A tyrosine on a helix of the target, bacterial ribonuclease HI, lay at the centre of the site addressed by this nanobody. All structures and binding outcomes described here were computed predictions, with no experimental measurements behind them.

Target sequence: MYQMYSDGGARGNPGRAATGIIIKDQTGKTLYRLSKYLGIATNNQAEYAALIQGLKFLTQKGIKIVACYLDSELVVRQLNGLYRIKDQKIKEKYQQLSLLISKFKKVTFKHIYRENNVEADKLVNQTLDKVDPVRN

Starting nanobody sequence: EVQLVESGGGLVQTGGSLRLSCTASGSLSSFAVIGWYRQVPGTQYELVAGIYPAIGNVYEDSVKGRFTISRDNAKNTLYLQMNSLKPEDTGMYYCAGLLRGVMKYSWGQGTQVTVSS

Here is the predicted structure of the unmutated complex.
């Protein structure tokens, strides 16, 4: 089963936001690193954007079975449909994500602690550092 | 595992109506999302209408105002009322839902809808 570690984060909530995505093969070998600057977004919006970006990439690679790991328990609960979504931008992303999941044979979402998501978090921070010269 | 069985497809003239039914072998509450999809030849499945408990009901733009999705939880049945049908609505219609937990789609076998001029 391919593995995808995703993180989305903002400096401020809302604030300058980015995605970070690590894709590993079944043996745990890193195959791809993805990131994107999002402009101004909330942490939750960035988390959803990271999932969409990573799953879209995997569909283009023909990958049908993936385990997704993220450090947001809230997002995991929302993806399972156990928690109502009020933010209109998140509703749109949730719909987009649900349709994207239909292109896979199996997708799982598991909450992991932040210390176990360091590689994805690093990509987020590297992306934000590039667009914030005061912090460099 | 929840099985889905569609019925109600058929041949209808432009401007006509059909009602599709989808009976589940278990509770509809097993789904994080459940809805109707159609396949245009040579393409992927496209959502027609869906019930998304987290965000509300969703419709494809081309069917808004003409199609209505609903469900009867006591009968474990999902419905699609299709009014003012057009030839471009012709296609194979599938009931499908995203199962909670494993986040895997369960798909029905499909029911053909054909709208003649």
């Amino acid at each position: 089963m391919y593995q995808m570690y995703s993180d989305g984060g903002a400096r401020g909530n809302p604030g300058r936001a980015a995605t970070g995505i690590i894709i590993k093969d079944q043996t745990g070998k890193t195959l791809y690193r993805l990131s994107k600057y999002l402009g101004i977004a909330t942490n939750n919006q960035a988390e959803y954007a990271a999932l969409i970006q990573g799953l879209k990439f995997l569909t283009q690679k023909g990958i049908k079975i993936v385990a997704c790991y993220l450090d947001s328990e809230l997002v995991v609960r929302q993806l399972n449909g156990l928690y109502r979504i009020k933010d209109q931008k998140i509703k749109e992303k949730y719909q987009q994500l649900s349709l994207l999941i239909s292109k896979f044979k199996k997708v799982t979402f598991k909450h992991i602690y932040r210390e176990n998501n360091v590689e994805a978090d690093k990509l987020v921070n590297q992306t934000l550092d590039k667009v914030d010269p005061v912090r460099n | 595992e929840v099985q889905l069985v569609e019925s109600g497809g058929g041949l209808v003239q432009t401007g006509g109506s059909l009602r599709l039914s989808c009976t589940a072998s278990g509770s509809l509450s097993s789904f994080a999302v459940i809805g109707w999809y159609r396949q245009v030849p040579g393409t992927q499945y496209e959502l027609v209408a869906g019930i998304y408990p987290a965000i509300g009901n969703v419709y494809e733009d081309s069917v808004k105002g003409r199609f209505t999705i609903s469900r009867d939880n006591a009968k474990n049945t999902l419905y699609l009322q299709m009014n003012s049908l057009k030839p471009e609505d012709t296609g194979m219609y599938y009931c499908a839902g995203l199962l909670r937990g494993v986040m895997k789609y369960s798909w029905g076998q499909g029911t053909q809808v054909t709208v003649s001029s």

Residues were numbered sequentially along each chain, without an antibody numbering scheme. In the starting model that tyrosine, target Y94, was surrounded by binder V33 of CDR1 and Y52, A54 and I55 of CDR2. In CDR3, binder M103 rested against target L79, N80 and F109, and binder Y105 against target I101 and S102. All substitutions were in the binder, and each mutant was built from and compared with the parent, the best design up to that point.

The mutant carrying Y52L, A54M and Y105W was predicted to bind far less well than the parent. Binder Y52 had lain against target Y94 and Q95, A54 had shared a main-chain hydrogen bond with target I85, and Y105 had hydrogen-bonded to the backbone of target S98. The mutant could not be placed reliably, and the loss could not be assigned to any one substitution.

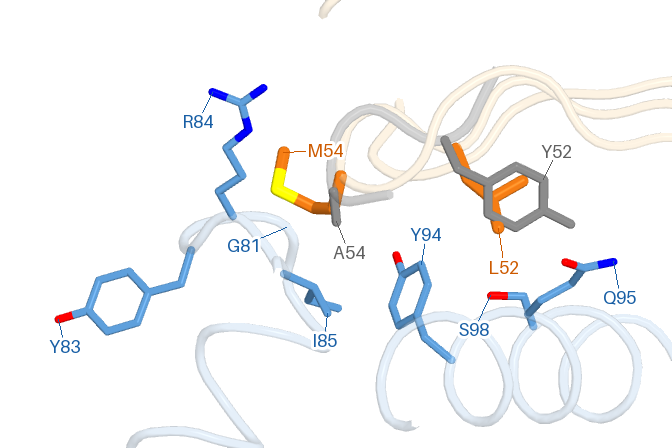
A54M and Y52L are shown near target I85, Y94 and Q95, with old side chains in gray, new ones in orange and target residues in blue. Throughout, dashed lines are the polar contacts of just the one model drawn; the text goes by what most predictions agree on, which may be fewer bonds.

Predicted affinity following Y52R alone decreased sharply. An aromatic ring that had covered target Y94 and Q95 gave way to a flexible, charged side chain, and no dependable binding mode emerged. This patch probably accommodated charge poorly.

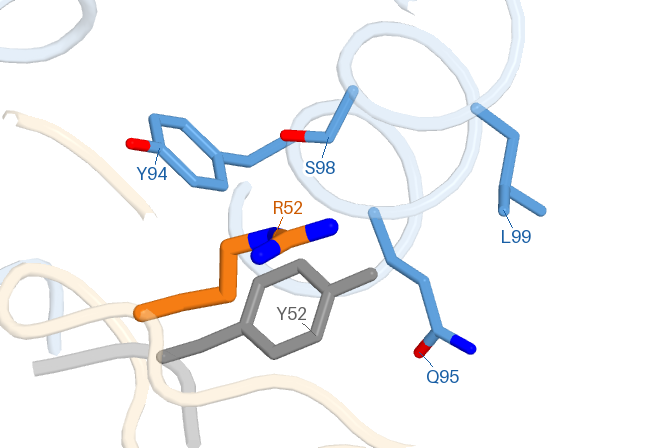
Y52R is shown beside target Y94, Q95, S98 and L99.

Combining Y52R with Y105E made modelled binding much weaker. Both interface tyrosines became charged residues, and the position of the nanobody was uncertain. Since Y52R was already very damaging alone, little could be learned about the glutamate.

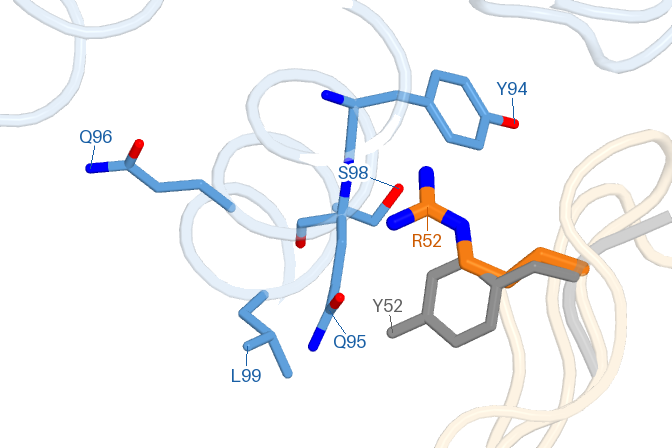
Y52R is shown near target Y94 and Q95, with the mutant laid onto the parent's pose.

Y105R by itself destabilized the predicted complex. Arginine can donate hydrogen bonds, as the tyrosine had to the target S98 backbone, but it was presumably a poor replacement for the ring against target I101 and S102. The model was too uncertain to define its contacts.

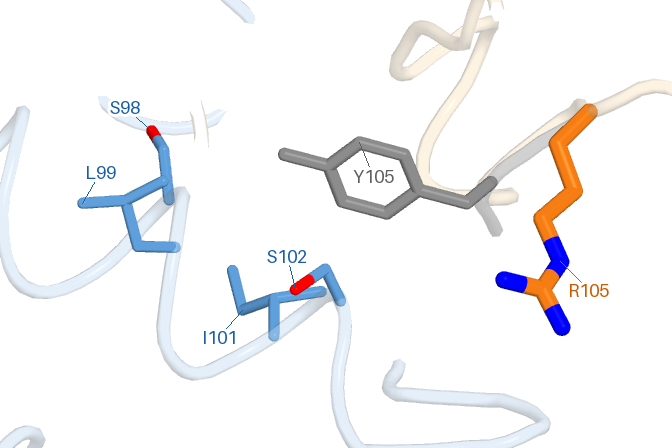
Y105R is shown near target S98, I101 and S102, with the mutant laid onto the parent's pose.

With P53V in CDR2, the complex was predicted to be more stable. The proline had only grazed target R84, and the valine made similarly marginal contact with target G81 and R84, so the contacts did not explain the gain. Releasing the backbone constraint of proline may have helped the loop settle. This mutant became the parent.

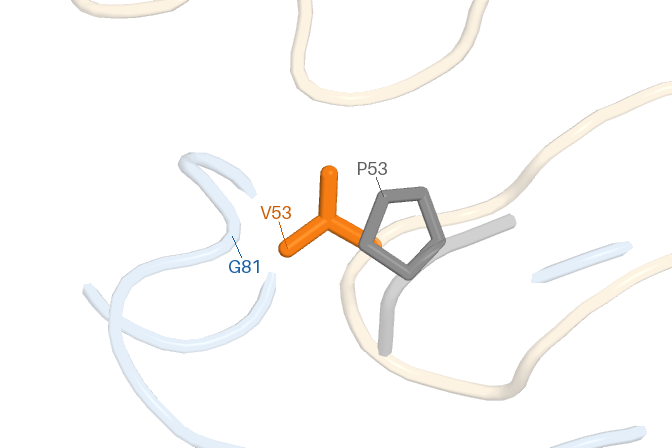
P53V is shown next to target G81.

The pair V53S and M103R greatly loosened the computed hold on the target. Binder V53 had been peripheral, whereas M103 had nestled among target L79, N80 and F109. Placing a charge in that largely nonpolar spot was a plausible cause, although the mutant gave no trustworthy geometry and neither substitution was tested alone.

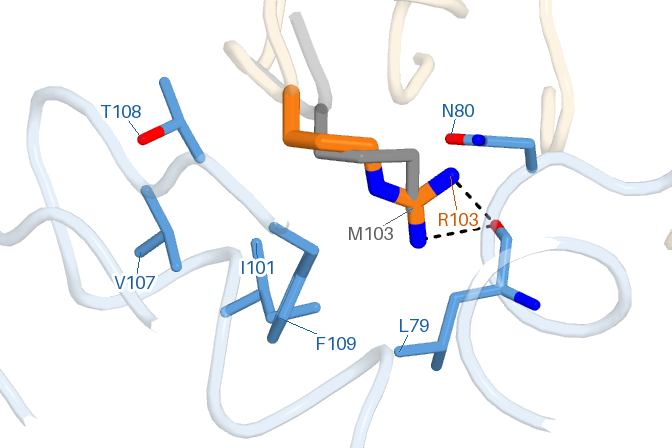
M103R is shown among target L79, N80, I101 and F109.

The mutant carrying Y105F roughly matched the parent in predicted binding. Removing the hydroxyl eliminated the hydrogen bond to the target S98 backbone, while the ring stayed against target I101 and S102. The ring therefore seemed to matter more than the hydrogen bond. The parent, with its tyrosine, was retained.

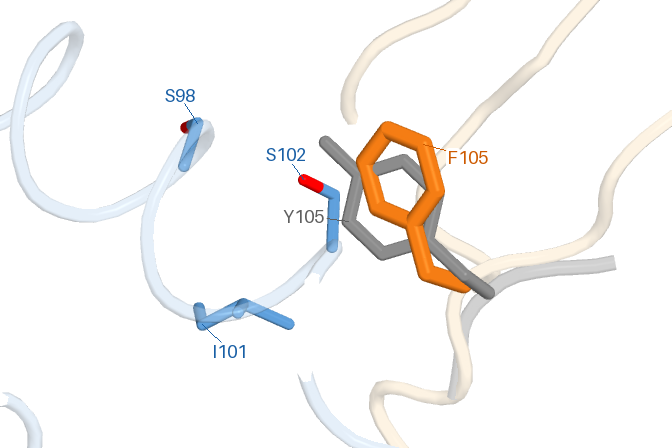
Y105F is shown with target S98, I101 and S102.

Following A54S and Y105L, predicted affinity decreased. Binder S54 kept the main-chain bond to target I85 and added hydrogen bonds to the backbones of target Q78 and Y83, but lost the contact with target Y94. Binder L105 still met target S102, without the I101 contact or the S98 bond. The added polar interactions apparently did not make up for these losses.

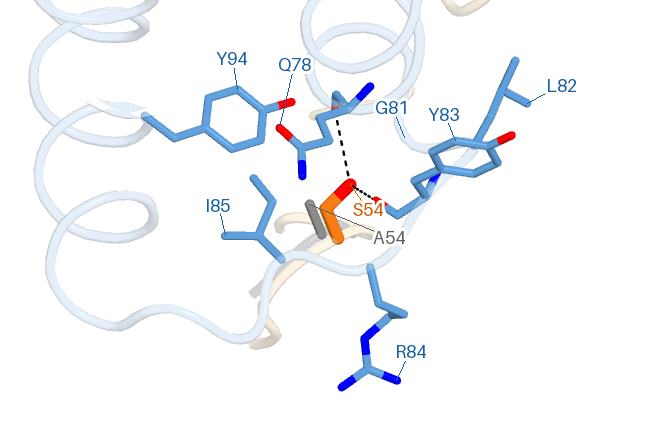
A54S is shown near target Q78, Y83, I85 and Y94.

I55R, V102E and M103I together made computed binding far weaker, leaving no reliable arrangement of the two chains. Binder I55 had fitted against target I85, K91, Y94 and Q95, so arginine may have both disturbed the packing and been repelled by the lysine. Binder V102 had only skirted target K106, V107 and T108, and a branched isoleucine might not have reached as far toward target F109 as M103 had. These effects could not be separated.

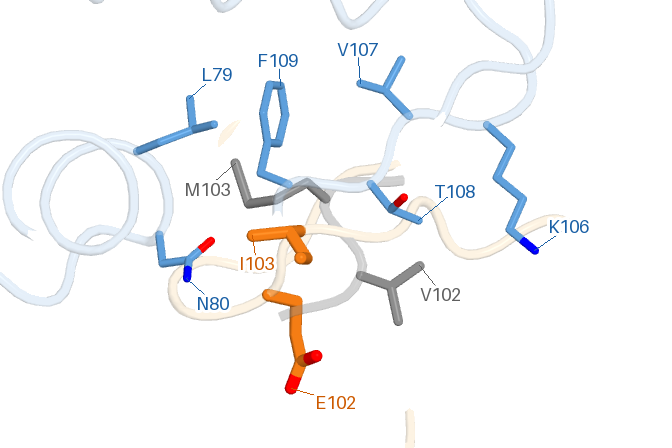
M103I and V102E are shown near target L79, N80 and K106 through F109.

When the binder acquired A32P, Y52D and Y105I, the modelled complex was much less stable. Binder A32 in CDR1 had made only light contact around target N80 and Y94, while the other two substitutions each removed an aromatic ring from the interface. New contacts could not be established, but the result was consistent with charge being unfavourable at binder position 52.

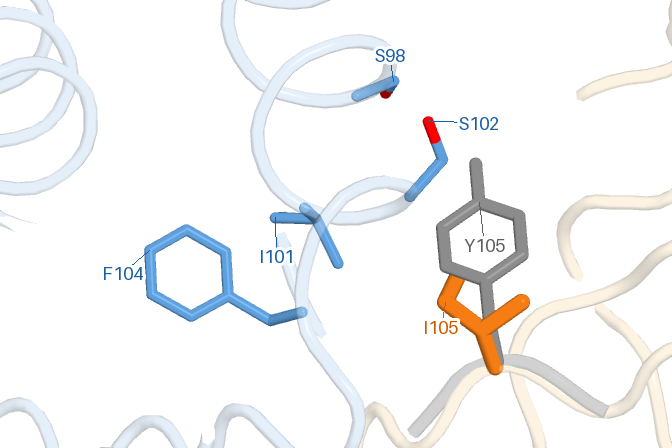
Y105I is shown beside target S98, I101, S102 and F104.

Y105L on its own loosened the predicted hold on the target. The leucine merely brushed target S102, F104 and K105. Elsewhere, binder V102 gained contacts with target K106 and T108, and binder M103 gained a main-chain bond to target V107, evidently without compensating. Set beside Y105F, this suggested that position 105 needed a flat aromatic surface and that hydrophobicity alone was insufficient.

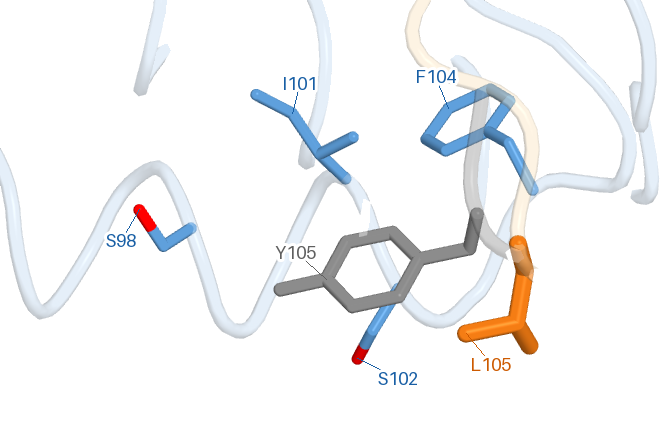
Y105L is shown with target S98, I101, S102 and F104.

The mutant carrying A32N, Y52I and A54V outperformed the parent in predicted binding. Binder N32 formed a hydrogen bond to the backbone of target L79, which alanine had scarcely reached. Binder I52 preserved the contacts with target Y94 and Q95, so a ring was dispensable there in this combination. Binder V54 kept the main-chain bond to target I85 and the packing against I85 and Y94, and extended its contacts to target G81, Y83 and R84. A modestly larger side chain plausibly filled the space beside this target loop better, though no substitution could be credited individually. All three were carried forward.

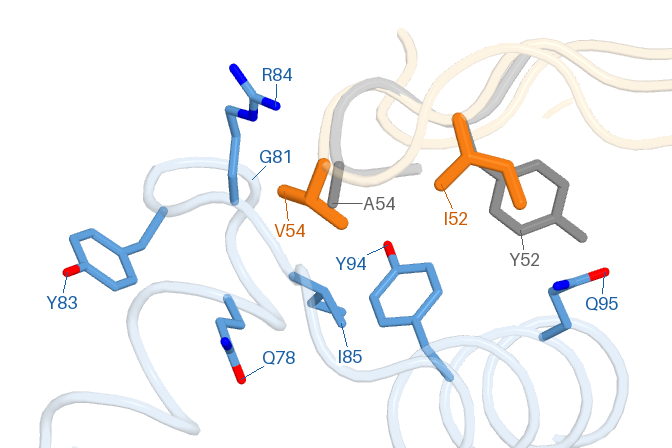
A54V and Y52I are shown against target G81, Y83, R84, I85, Y94 and Q95.

Predicted affinity following V102I and Y105W was approximately maintained. Binder W105 kept the bond to the target S98 backbone and the tyrosine's packing, and also reached target L99, in keeping with a preference for aromatic residues. Binder I102 lost the valine's contact with target K106 and its main-chain bond to target V107. The effects may have been small or may have cancelled, and neither substitution was kept.

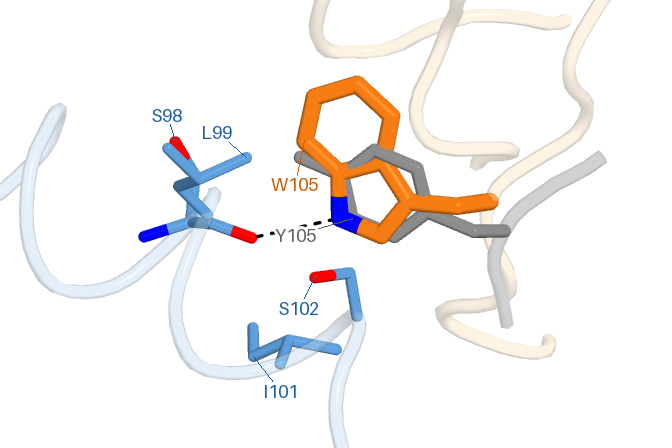
Y105W is shown beside target S98, L99, I101 and S102.

V54Y, V102Y and M103F made modelled binding much weaker. Binder Y54 met target K91 but gave up all the valine's contacts, including the main-chain bond to target I85. Binder I52 shifted from target Y94 to L99, binder I55 lost target I85, and binder framework residue Y37 moved from target L99 to S102. Binder Y102 found no lasting partner. Although binder F103 remained against target F109 and bonded to the target V107 backbone, and binder N32 gained a hydrogen bond to target Y94, CDR2 appeared displaced, perhaps because tyrosine was too bulky for position 54.

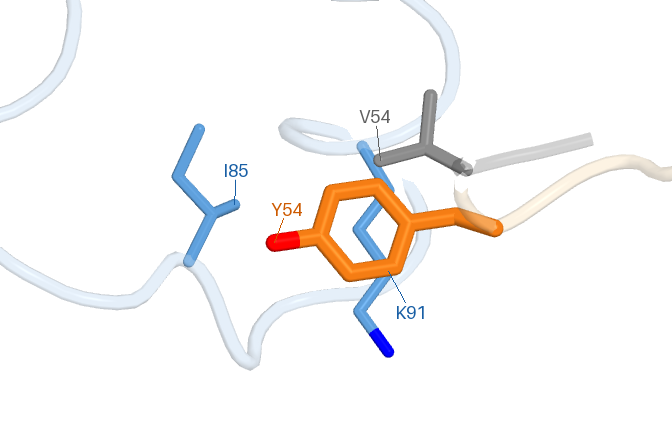
V54Y is shown near target I85 and K91, with the parent laid onto the mutant's pose.

L99Y with V102T, both in CDR3, stabilized the predicted complex. Neither leucine nor tyrosine at binder position 99 made persistent contact with the target. Binder T102 only grazed target V107, lacking the valine's main-chain bond to it and the contact with target K106. The contacts thus did not account for the improvement, which may have reflected the conformation of the loop. Both substitutions were kept.

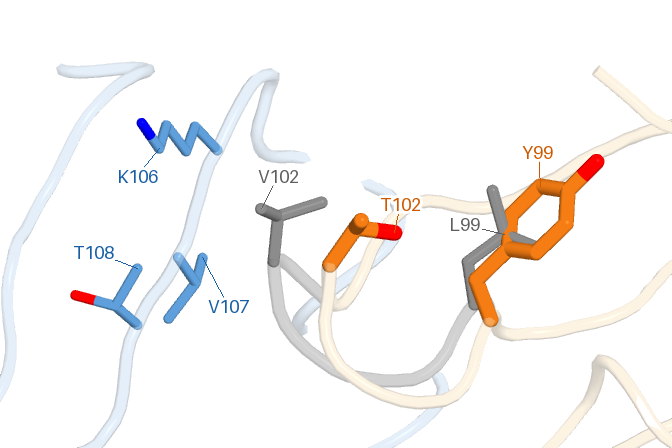
V102T and L99Y are shown with target K106, V107 and T108.

This mutant was the best design overall. It carried A32N, Y52I, P53V, A54V, L99Y and V102T, had a confidently modelled interface, and was predicted to bind far better than the starting nanobody.

Final nanobody sequence: EVQLVESGGGLVQTGGSLRLSCTASGSLSSFNVIGWYRQVPGTQYELVAGIIVVIGNVYEDSVKGRFTISRDNAKNTLYLQMNSLKPEDTGMYYCAGLYRGTMKYSWGQGTQVTVSS

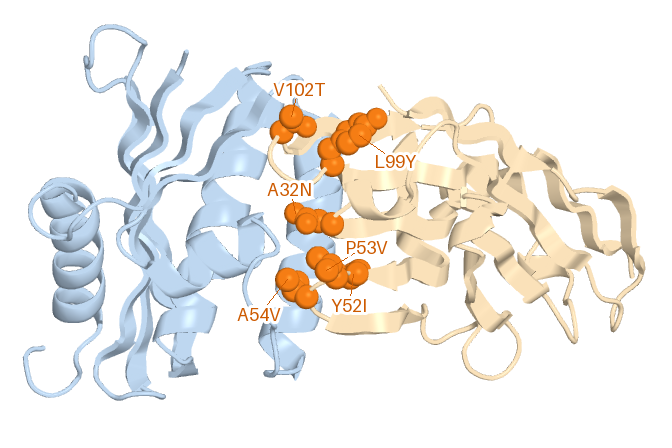
The whole final complex is shown with the target in pale blue, the binder in pale orange and the side chains that differ from the start as orange spheres.

Taken together, the predictions favoured a binder that enclosed target Y94 and neighbouring I85 and Q95 with compact nonpolar side chains, supplied by binder V33, I52, V54, I55 and V58. Binder position 54 appeared best served by a residue small enough to preserve the main-chain bond to target I85. In CDR3, the favoured design kept M103 against target N80, I101 and F109, and an aromatic ring at position 105 against target S98, I101 and S102, where tyrosine and phenylalanine performed about equally. Valine was preferred to proline at binder position 53, while binder N32, Y99 and T102 were supported only in combination with other substitutions. The predictions argued most directly against arginine at binder positions 52 and 105 and leucine at 105. Less certainly, because the evidence came from multiple substitutions, they disfavoured bulky residues at binder position 54 and charge at positions 55 and 103.